# Mutational analysis of a minibinder against a Pinirhizobacter PAS domain protein

The target is a PAS domain-containing protein from Pinirhizobacter, and the sequence used may represent a single domain. The binding site comprises an exposed β-strand edge, a largely hydrophobic sheet surface beside it, and surrounding acidic loops.

Target sequence: MEGGLKALHFVDLNTLLDQPWVFDEDARQRLNAWDEGVIIANATGELVYANPPAMAMHGTIRLGAVPDDYSLLHGLFTVEGRPFPSPDLPLVRAVRHGETVLESRWRIRRPDGSVLAATGSAYPLHDEDGNRVGGILLCVPMDSAGQEKPATS

Starting binder, 92 residues: SRRERLRRIAARLLEEILAPEEDDLGAEEVRFSALITVTDKRGRRAHFLFSNRATPAQIERGRRRAERRGREIAAEFPDIESIDVDLRALPR

A model of the two together, with the target as the first chain:
Amino acid sequence: MEGGLKALHFVDLNTLLDQPWVFDEDARQRLNAWDEGVIIANATGELVYANPPAMAMHGTIRLGAVPDDYSLLHGLFTVEGRPFPSPDLPLVRAVRHGETVLESRWRIRRPDGSVLAATGSAYPLHDEDGNRVGGILLCVPMDSAGQEKPATS
Amino acid sequence: SRRERLRRIAARLLEEILAPEEDDLGAEEVRFSALITVTDKRGRRAHFLFSNRATPAQIERGRRRAERRGREIAAEFPDIESIDVDLRALPR
């Protein structure tokens, strides 16, 4: 694979959560260069990582935030415009209940007052022994019609 | 190692579902992201995130083929229960 698809980049997500104090620096640098928004929570739902696209989408991401605070701290709303209930947030469902939540949609009111529509999927993460050790949210912007936002205007 | 073997199996699946076809010639490529989860018969899961470039047509075909091809490849290995793919085009 490496020799045949030299441009294929990968991250083994299991290594990111094996030792919280040794969050693999190589994996972190690869995720920092990733074009998709990536947000990772540990087993208690504390946010432990967000890459630049995720930060740009939200305007701010508070590392250390716990699930009950996600919506208030990050301006998360349902597509209907109500504050997004914490139990229904895709990353909360993944971390707390082990659910894979595909193509969820939400709105983000950023600190500057602008609103961004987003779509994403959340997945539980497991260690080598099968224990659920966290969750990952993969997200991208959408336009107001519910389609993924083009990279250029 | 066990995870390196599983990564190679996941990468093989991704390469196969994204195999280029004549319709892809001359088409503009976009970046994609694929989360592949390999679950073994003991319930252990390995998670691999992949990225590269492909045409929108390759990505859409890959999305349609992923479930079936994942089952076929998993069936080749007695210790693997399933291979699940979430494949997405990224914004330009």

The binder's second strand pairs with the target's edge strand, with backbone hydrogen bonds joining binder His47, Leu49 and Ser51 to target Leu13, Val11 and His9, respectively. All structures and binding effects described here are computed, and none has been tested by experiment. Mutations are made in the binder, and each mutant is compared with the parent, meaning the best design at that point.

## 1. Arg92Tyr

Arg92Tyr is predicted to be binding-neutral. The C-terminal arginine only grazes target Pro150, Ala151 and Thr152, and tyrosine makes similarly marginal contact with target Asp35. Neither engages the target firmly, and the starting design remains the parent.

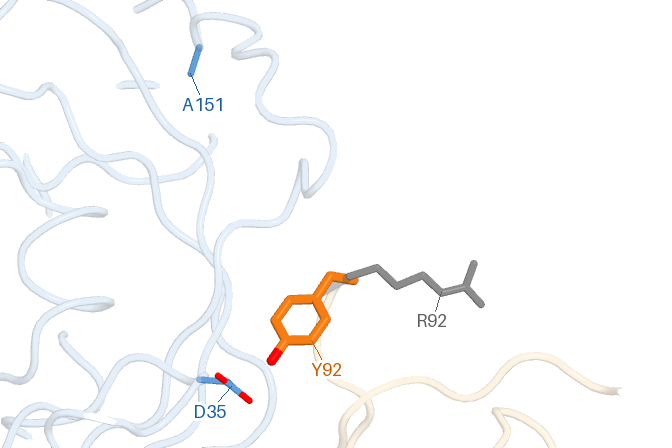
Arg92Tyr, with the old side chain in gray, the new one in orange, and target Asp35 and Ala151 in blue. The close-ups each come from a single predicted structure, whose polar contacts are dashed; the description keeps to bonds found in a majority of the models.

## 2. Phe48Trp

The complex bearing Phe48Trp is predicted to be tighter than the parent complex. Both rings lie against target Asp12 from the pairing strand, so the broader indole may cover that surface better. Elsewhere, binder Asn52 gains a hydrogen bond to the backbone of target Lys6, while binder Arg3 loses packing against target Glu128 and binder Arg45 loses its backbone bond to target Asn14. The mutation is carried forward.

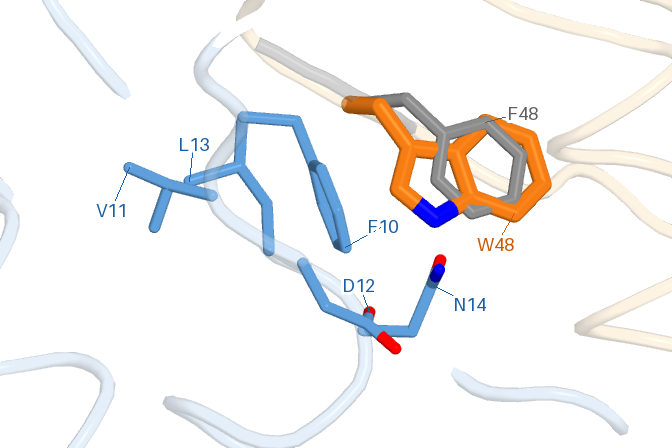
Phe48Trp beside target residues Phe10 through Asn14.

## 3. Ala27Glu + Phe32Trp + Asp86His

Modeling flags Ala27Glu + Phe32Trp + Asp86His as probably tighter than the parent. In the first strand, tryptophan rests against target Leu8, which phenylalanine hardly reaches. In the third, histidine gives up the aspartate's hydrogen bond to target Tyr123 but stays against its ring. Loop position 27 has no stable contact either way, and binder Leu49 gains contact with target Val11. Better hydrophobic burial is a plausible cause, although no single mutation can be credited. All three are kept.

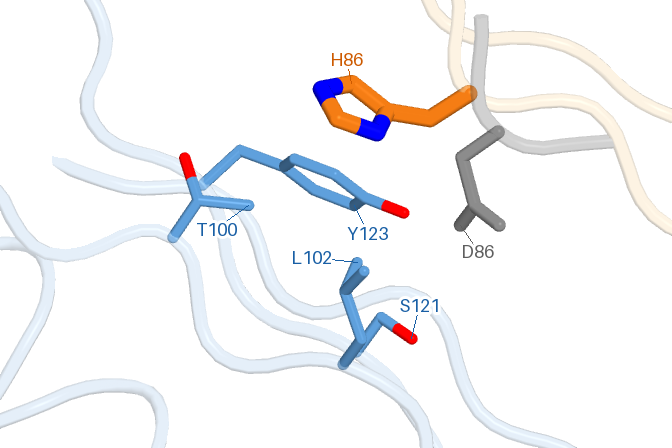
Asp86His with target Thr100, Leu102, Ser121 and Tyr123.

## 4. Leu35Phe

Leu35Phe is a predicted gain for binding. Leucine at this first-strand position contacts only target Tyr123, whereas phenylalanine also reaches target Leu13, Leu125 and Ile136. The larger ring appears to fill a hydrophobic recess that leucine leaves partly empty. This mutant becomes the parent.

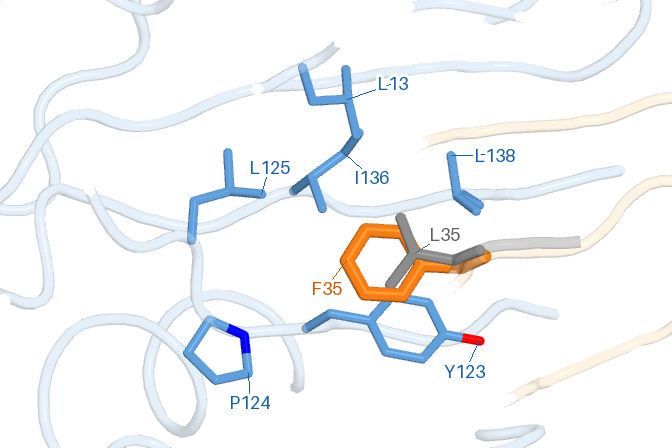
Leu35Phe among target Leu13, Tyr123, Leu125, Ile136 and Leu138.

## 5. Arg45Pro

With Arg45Pro, the modeled complex is likely tighter than with the parent. Proline in the second strand keeps the arginine's packing against target His126 but loses the hydrogen bond to it. Its neighbors adjust: binder Arg44 shifts from target Glu128 to Gly130, and binder His47 bonds to the backbone of target Pro124 instead of that of His126. Proline's restricted backbone may favor this local arrangement. The mutation is retained.

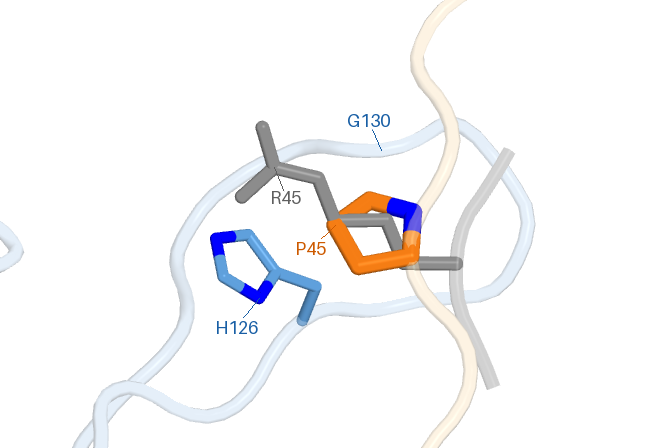
Arg45Pro next to target His126 and Gly130.

## 6. Arg3His

Arg3His is probably indistinguishable from the parent in predicted binding. Arginine in the first helix forms salt bridges with target Asp12 and Glu128. Histidine loses these, but keeps contact with target Asn14 and lies against Glu128, which may compensate. Binder Phe35 and His47 also lose packing against target Leu125 and His126, respectively. The parent is unchanged.

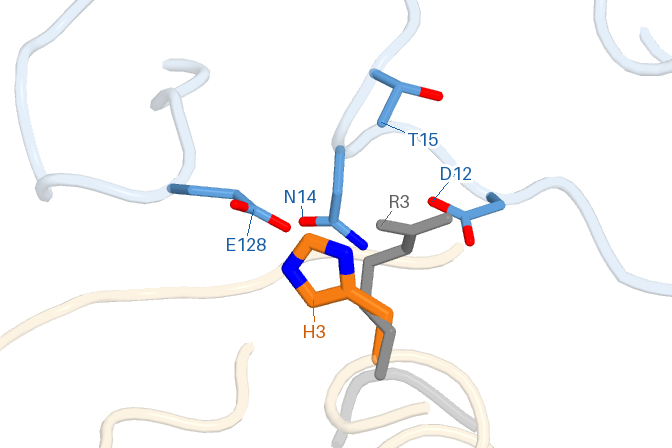
Arg3His with target Asp12, Asn14, Thr15 and Glu128.

## 7. Leu14Met

Leu14Met is computed to be neutral for binding. Leucine in the first helix sits against target Leu8, which the more flexible methionine only brushes. Binder Asn52, Arg88 and Pro91 lose contacts too, and the contacts do not explain why these losses are tolerated. Leucine stays.

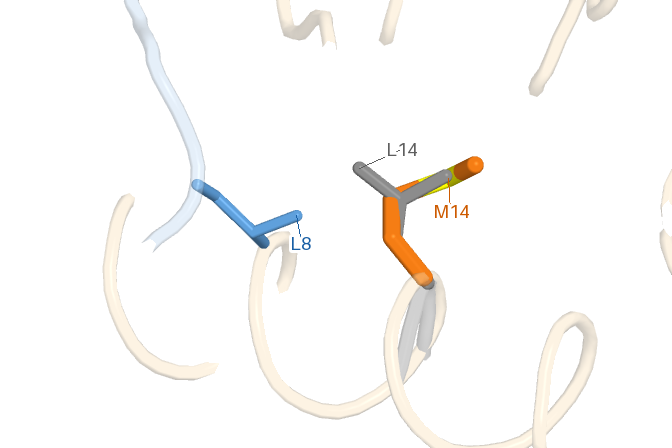
Leu14Met opposite target Leu8.

## 8. Arg3Tyr + Arg88Thr + Arg92Ile

The complex bearing Arg3Tyr + Arg88Thr + Arg92Ile is expected to be about as tight as the parent's. Like histidine, tyrosine at position 3 lies against target Asn14 and Glu128 without the arginine's salt bridges. Threonine in the third strand loses a salt bridge to target Glu148, and the terminal isoleucine loses a glancing contact with target Pro150. Binder His86 gains contact with target Glu103, while binder Phe35 and His47 lose some packing. The salt bridges seem dispensable, although opposing effects could cancel. None of the mutations is kept.

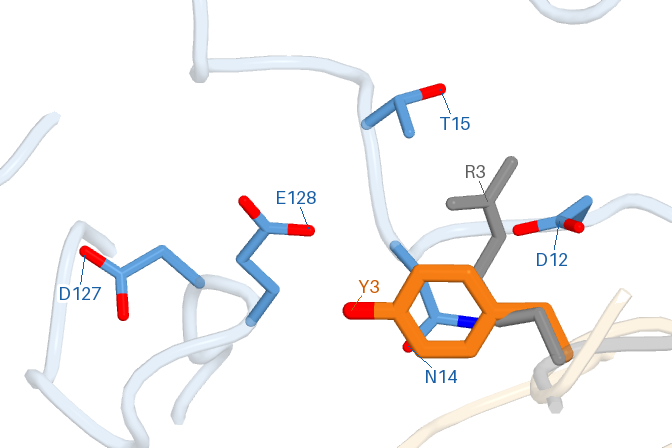
Arg3Tyr near target Asp12, Asn14, Asp127 and Glu128.

## 9. Arg8Tyr + Pro45Ala + Arg63Glu

The prediction marks Arg8Tyr + Pro45Ala + Arg63Glu as probably looser than the parent. In the parent, Arg8 in the first helix pairs with target Glu2, and Arg63 in the second with target Glu103. Neither replacement holds a stable contact. Alanine still meets target His126, but the shifts of binder Arg44 and His47 that accompany proline are largely undone. Lost charge pairing, repulsion from the new glutamate and a freer backbone could each contribute. The mutant is discarded.

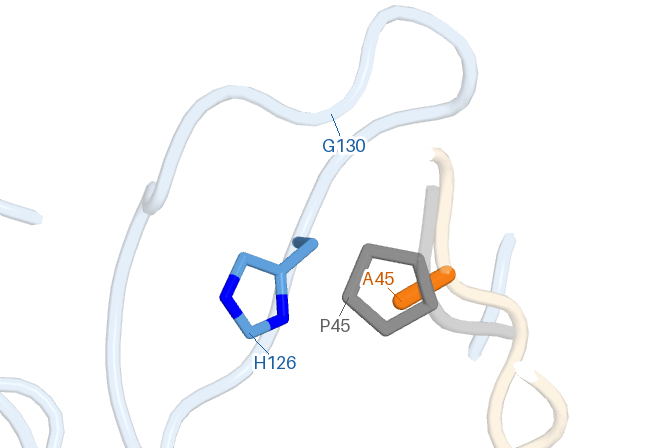
Pro45Ala next to target His126 and Gly130.

## 10. Arg31Leu

Arg31Leu is neutral for predicted binding. Leucine in the first strand preserves the arginine's packing against target Asp35 but cannot form its salt bridge, and binder Asn52 loses contact with target Leu8. The ion pair may add little, as is common when water competes for the charges. Arginine is retained.

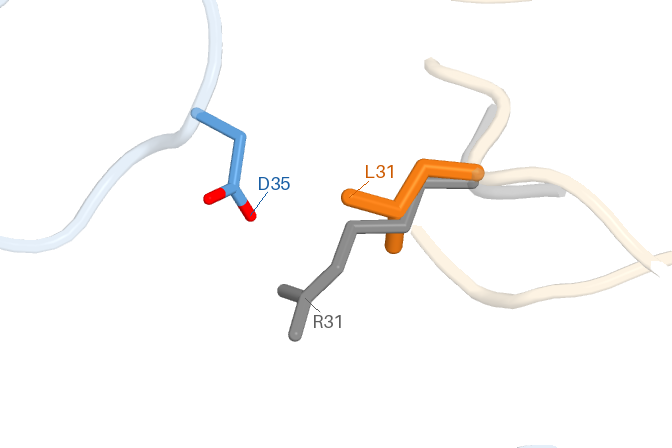
Arg31Leu beside target Asp35.

## 11. Pro91Leu

The modeled complex with Pro91Leu is likely no tighter or looser than the parent's. Proline in the binder's tail contacts target Val140, Glu148, Lys149 and Pro150. Leucine instead meets target Ala145 and Gly146 and forms a backbone hydrogen bond with Ser144. Binder Arg88 loses its salt bridge and binder His47 some packing. One loop arrangement apparently substitutes for another, and the parent stands.

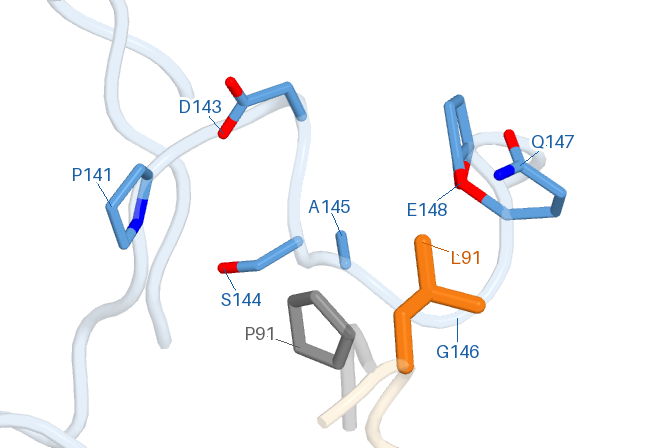
Pro91Leu with target Pro141 and Asp143 through Glu148.

## 12. Arg63Gln

In the model, Arg63Gln probably binds as well as the parent. Glutamine removes the salt bridge to target Glu103 and makes no lasting contact in its place. Loss of this bridge alone is therefore unlikely to explain mutant 9, though a negative charge here could still be unfavorable. The mutation is not adopted.

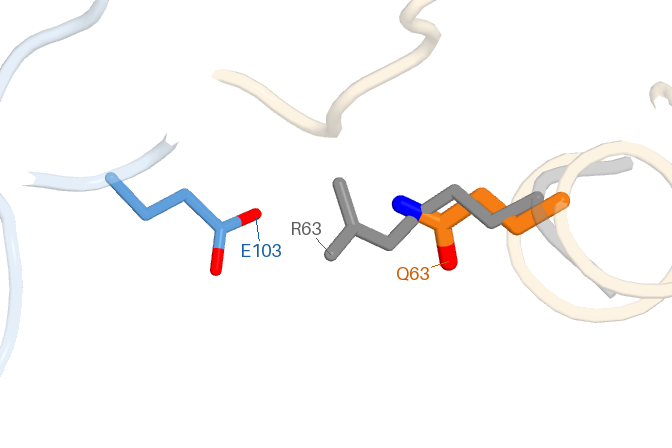
Arg63Gln opposite target Glu103.

## 13. Arg44Gly + Ala46Glu + Ala89Val

Arg44Gly + Ala46Glu + Ala89Val is a predicted loss for binding. Glycine removes the arginine's contacts with target Asp129 and Gly130. Glutamate hydrogen-bonds to target Asn14, which alanine only skims, and valine loses a faint contact with target Glu148. The backbone of binder Pro45 also bonds to target Asn14, but binder Phe35, Leu49 and Asn52 lose packing against target Leu125, Val11 and Leu8, respectively. Glycine may loosen the pairing strand, or glutamate may suit the acidic surroundings poorly, and these effects cannot be separated. The parent is kept.

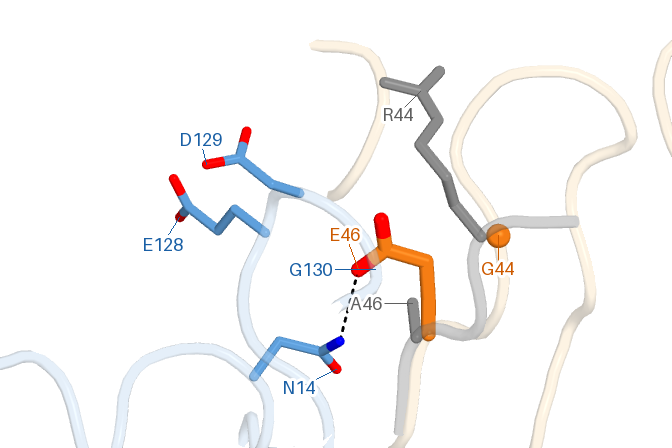
Arg44Gly + Ala46Glu with target Asn14, Glu128, Asp129 and Gly130.

## 14. Glu4Arg

The complex bearing Glu4Arg is expected to match the parent's in affinity. Neither side chain at this first-helix position contacts the target consistently, which probably explains why charge reversal has little effect despite the nearby target Glu2. Glutamate stays.

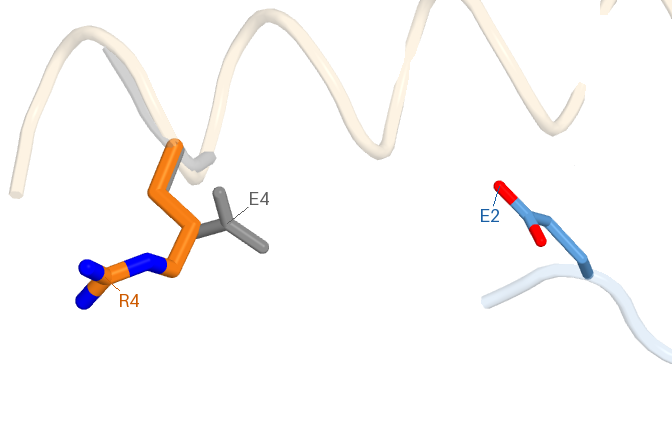
Glu4Arg near target Glu2.

## 15. Glu4Tyr

Glu4Tyr emerges as probably indistinguishable from the parent in computed binding. Tyrosine, like glutamate, finds no stable partner. Binder Phe35 and His47 lose packing against target Leu125 and His126, as in mutants 6 and 8, suggesting that these particular contacts are marginal. The parent is unchanged.

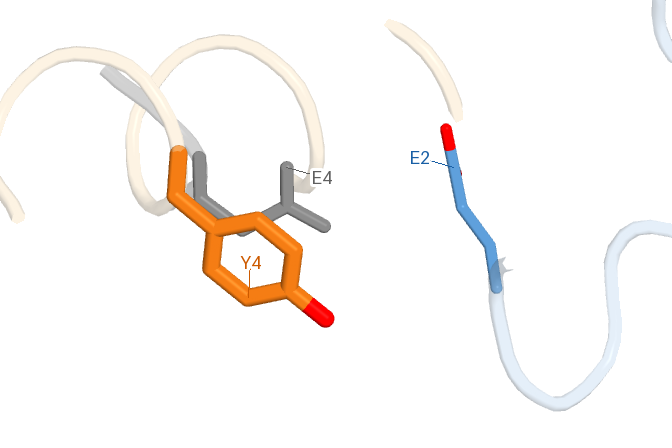
Glu4Tyr near target Glu2.

## 16. Ala89Ser

Ala89Ser is modeled as binding-neutral. Alanine in the third strand scarcely reaches target Glu148, and the serine hydroxyl finds no steady partner on the target. The same Phe35 and His47 contacts lapse, along with the salt bridge from binder Arg88, without evident cost. The mutation is not kept.

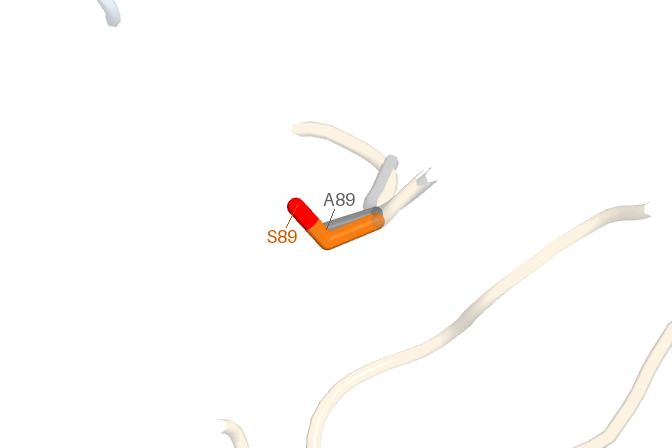
Ala89Ser, with no target residue close enough to be drawn.

## Final design and target preferences

The best design is mutant 5, which carries Ala27Glu + Phe32Trp + Leu35Phe + Arg45Pro + Phe48Trp + Asp86His. It is predicted to bind far better than the starting design, and its interface is modeled with confidence.

Final sequence: SRRERLRRIAARLLEEILAPEEDDLGEEEVRWSAFITVTDKRGRPAHWLFSNRATPAQIERGRRRAERRGREIAAEFPDIESIDVHLRALPR

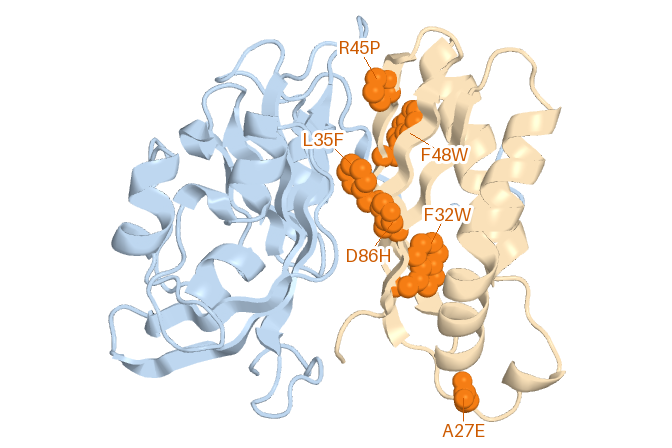
The final complex, with the target in pale blue, the binder in pale orange, and side chains that differ from the start as orange spheres.

The predictions favor a binder that extends the target's sheet and covers the adjoining hydrophobic surface. Binder His47, Leu49 and Ser51 supply the backbone pairing, and binder Phe50 covers target Leu8 and Phe10, although these positions are not varied. Three choices around this core are individually supported: phenylalanine at 35 against target Leu13, Tyr123, Leu125 and Ile136, tryptophan at 48 over target Asp12, and proline at 45 beside target His126. Binder Trp32 and His86, which lie against target Leu8 and Tyr123, are favored only as a group with Glu27.

At the rim, binder arginines complement the target's acidic residues, yet the salt bridges from positions 3, 31, 63 and 88 can be lost with little predicted change. The substitutions tried at 4, 14, 91 and 92 likewise offer no advantage. The predictions disfavor combinations that place more flexible residues at 44 or 45 while removing arginines and adding glutamate. Overall, they favor aromatic side chains at the core, a conformationally restrained start to the pairing strand, and caution with added negative charge facing this acidic site.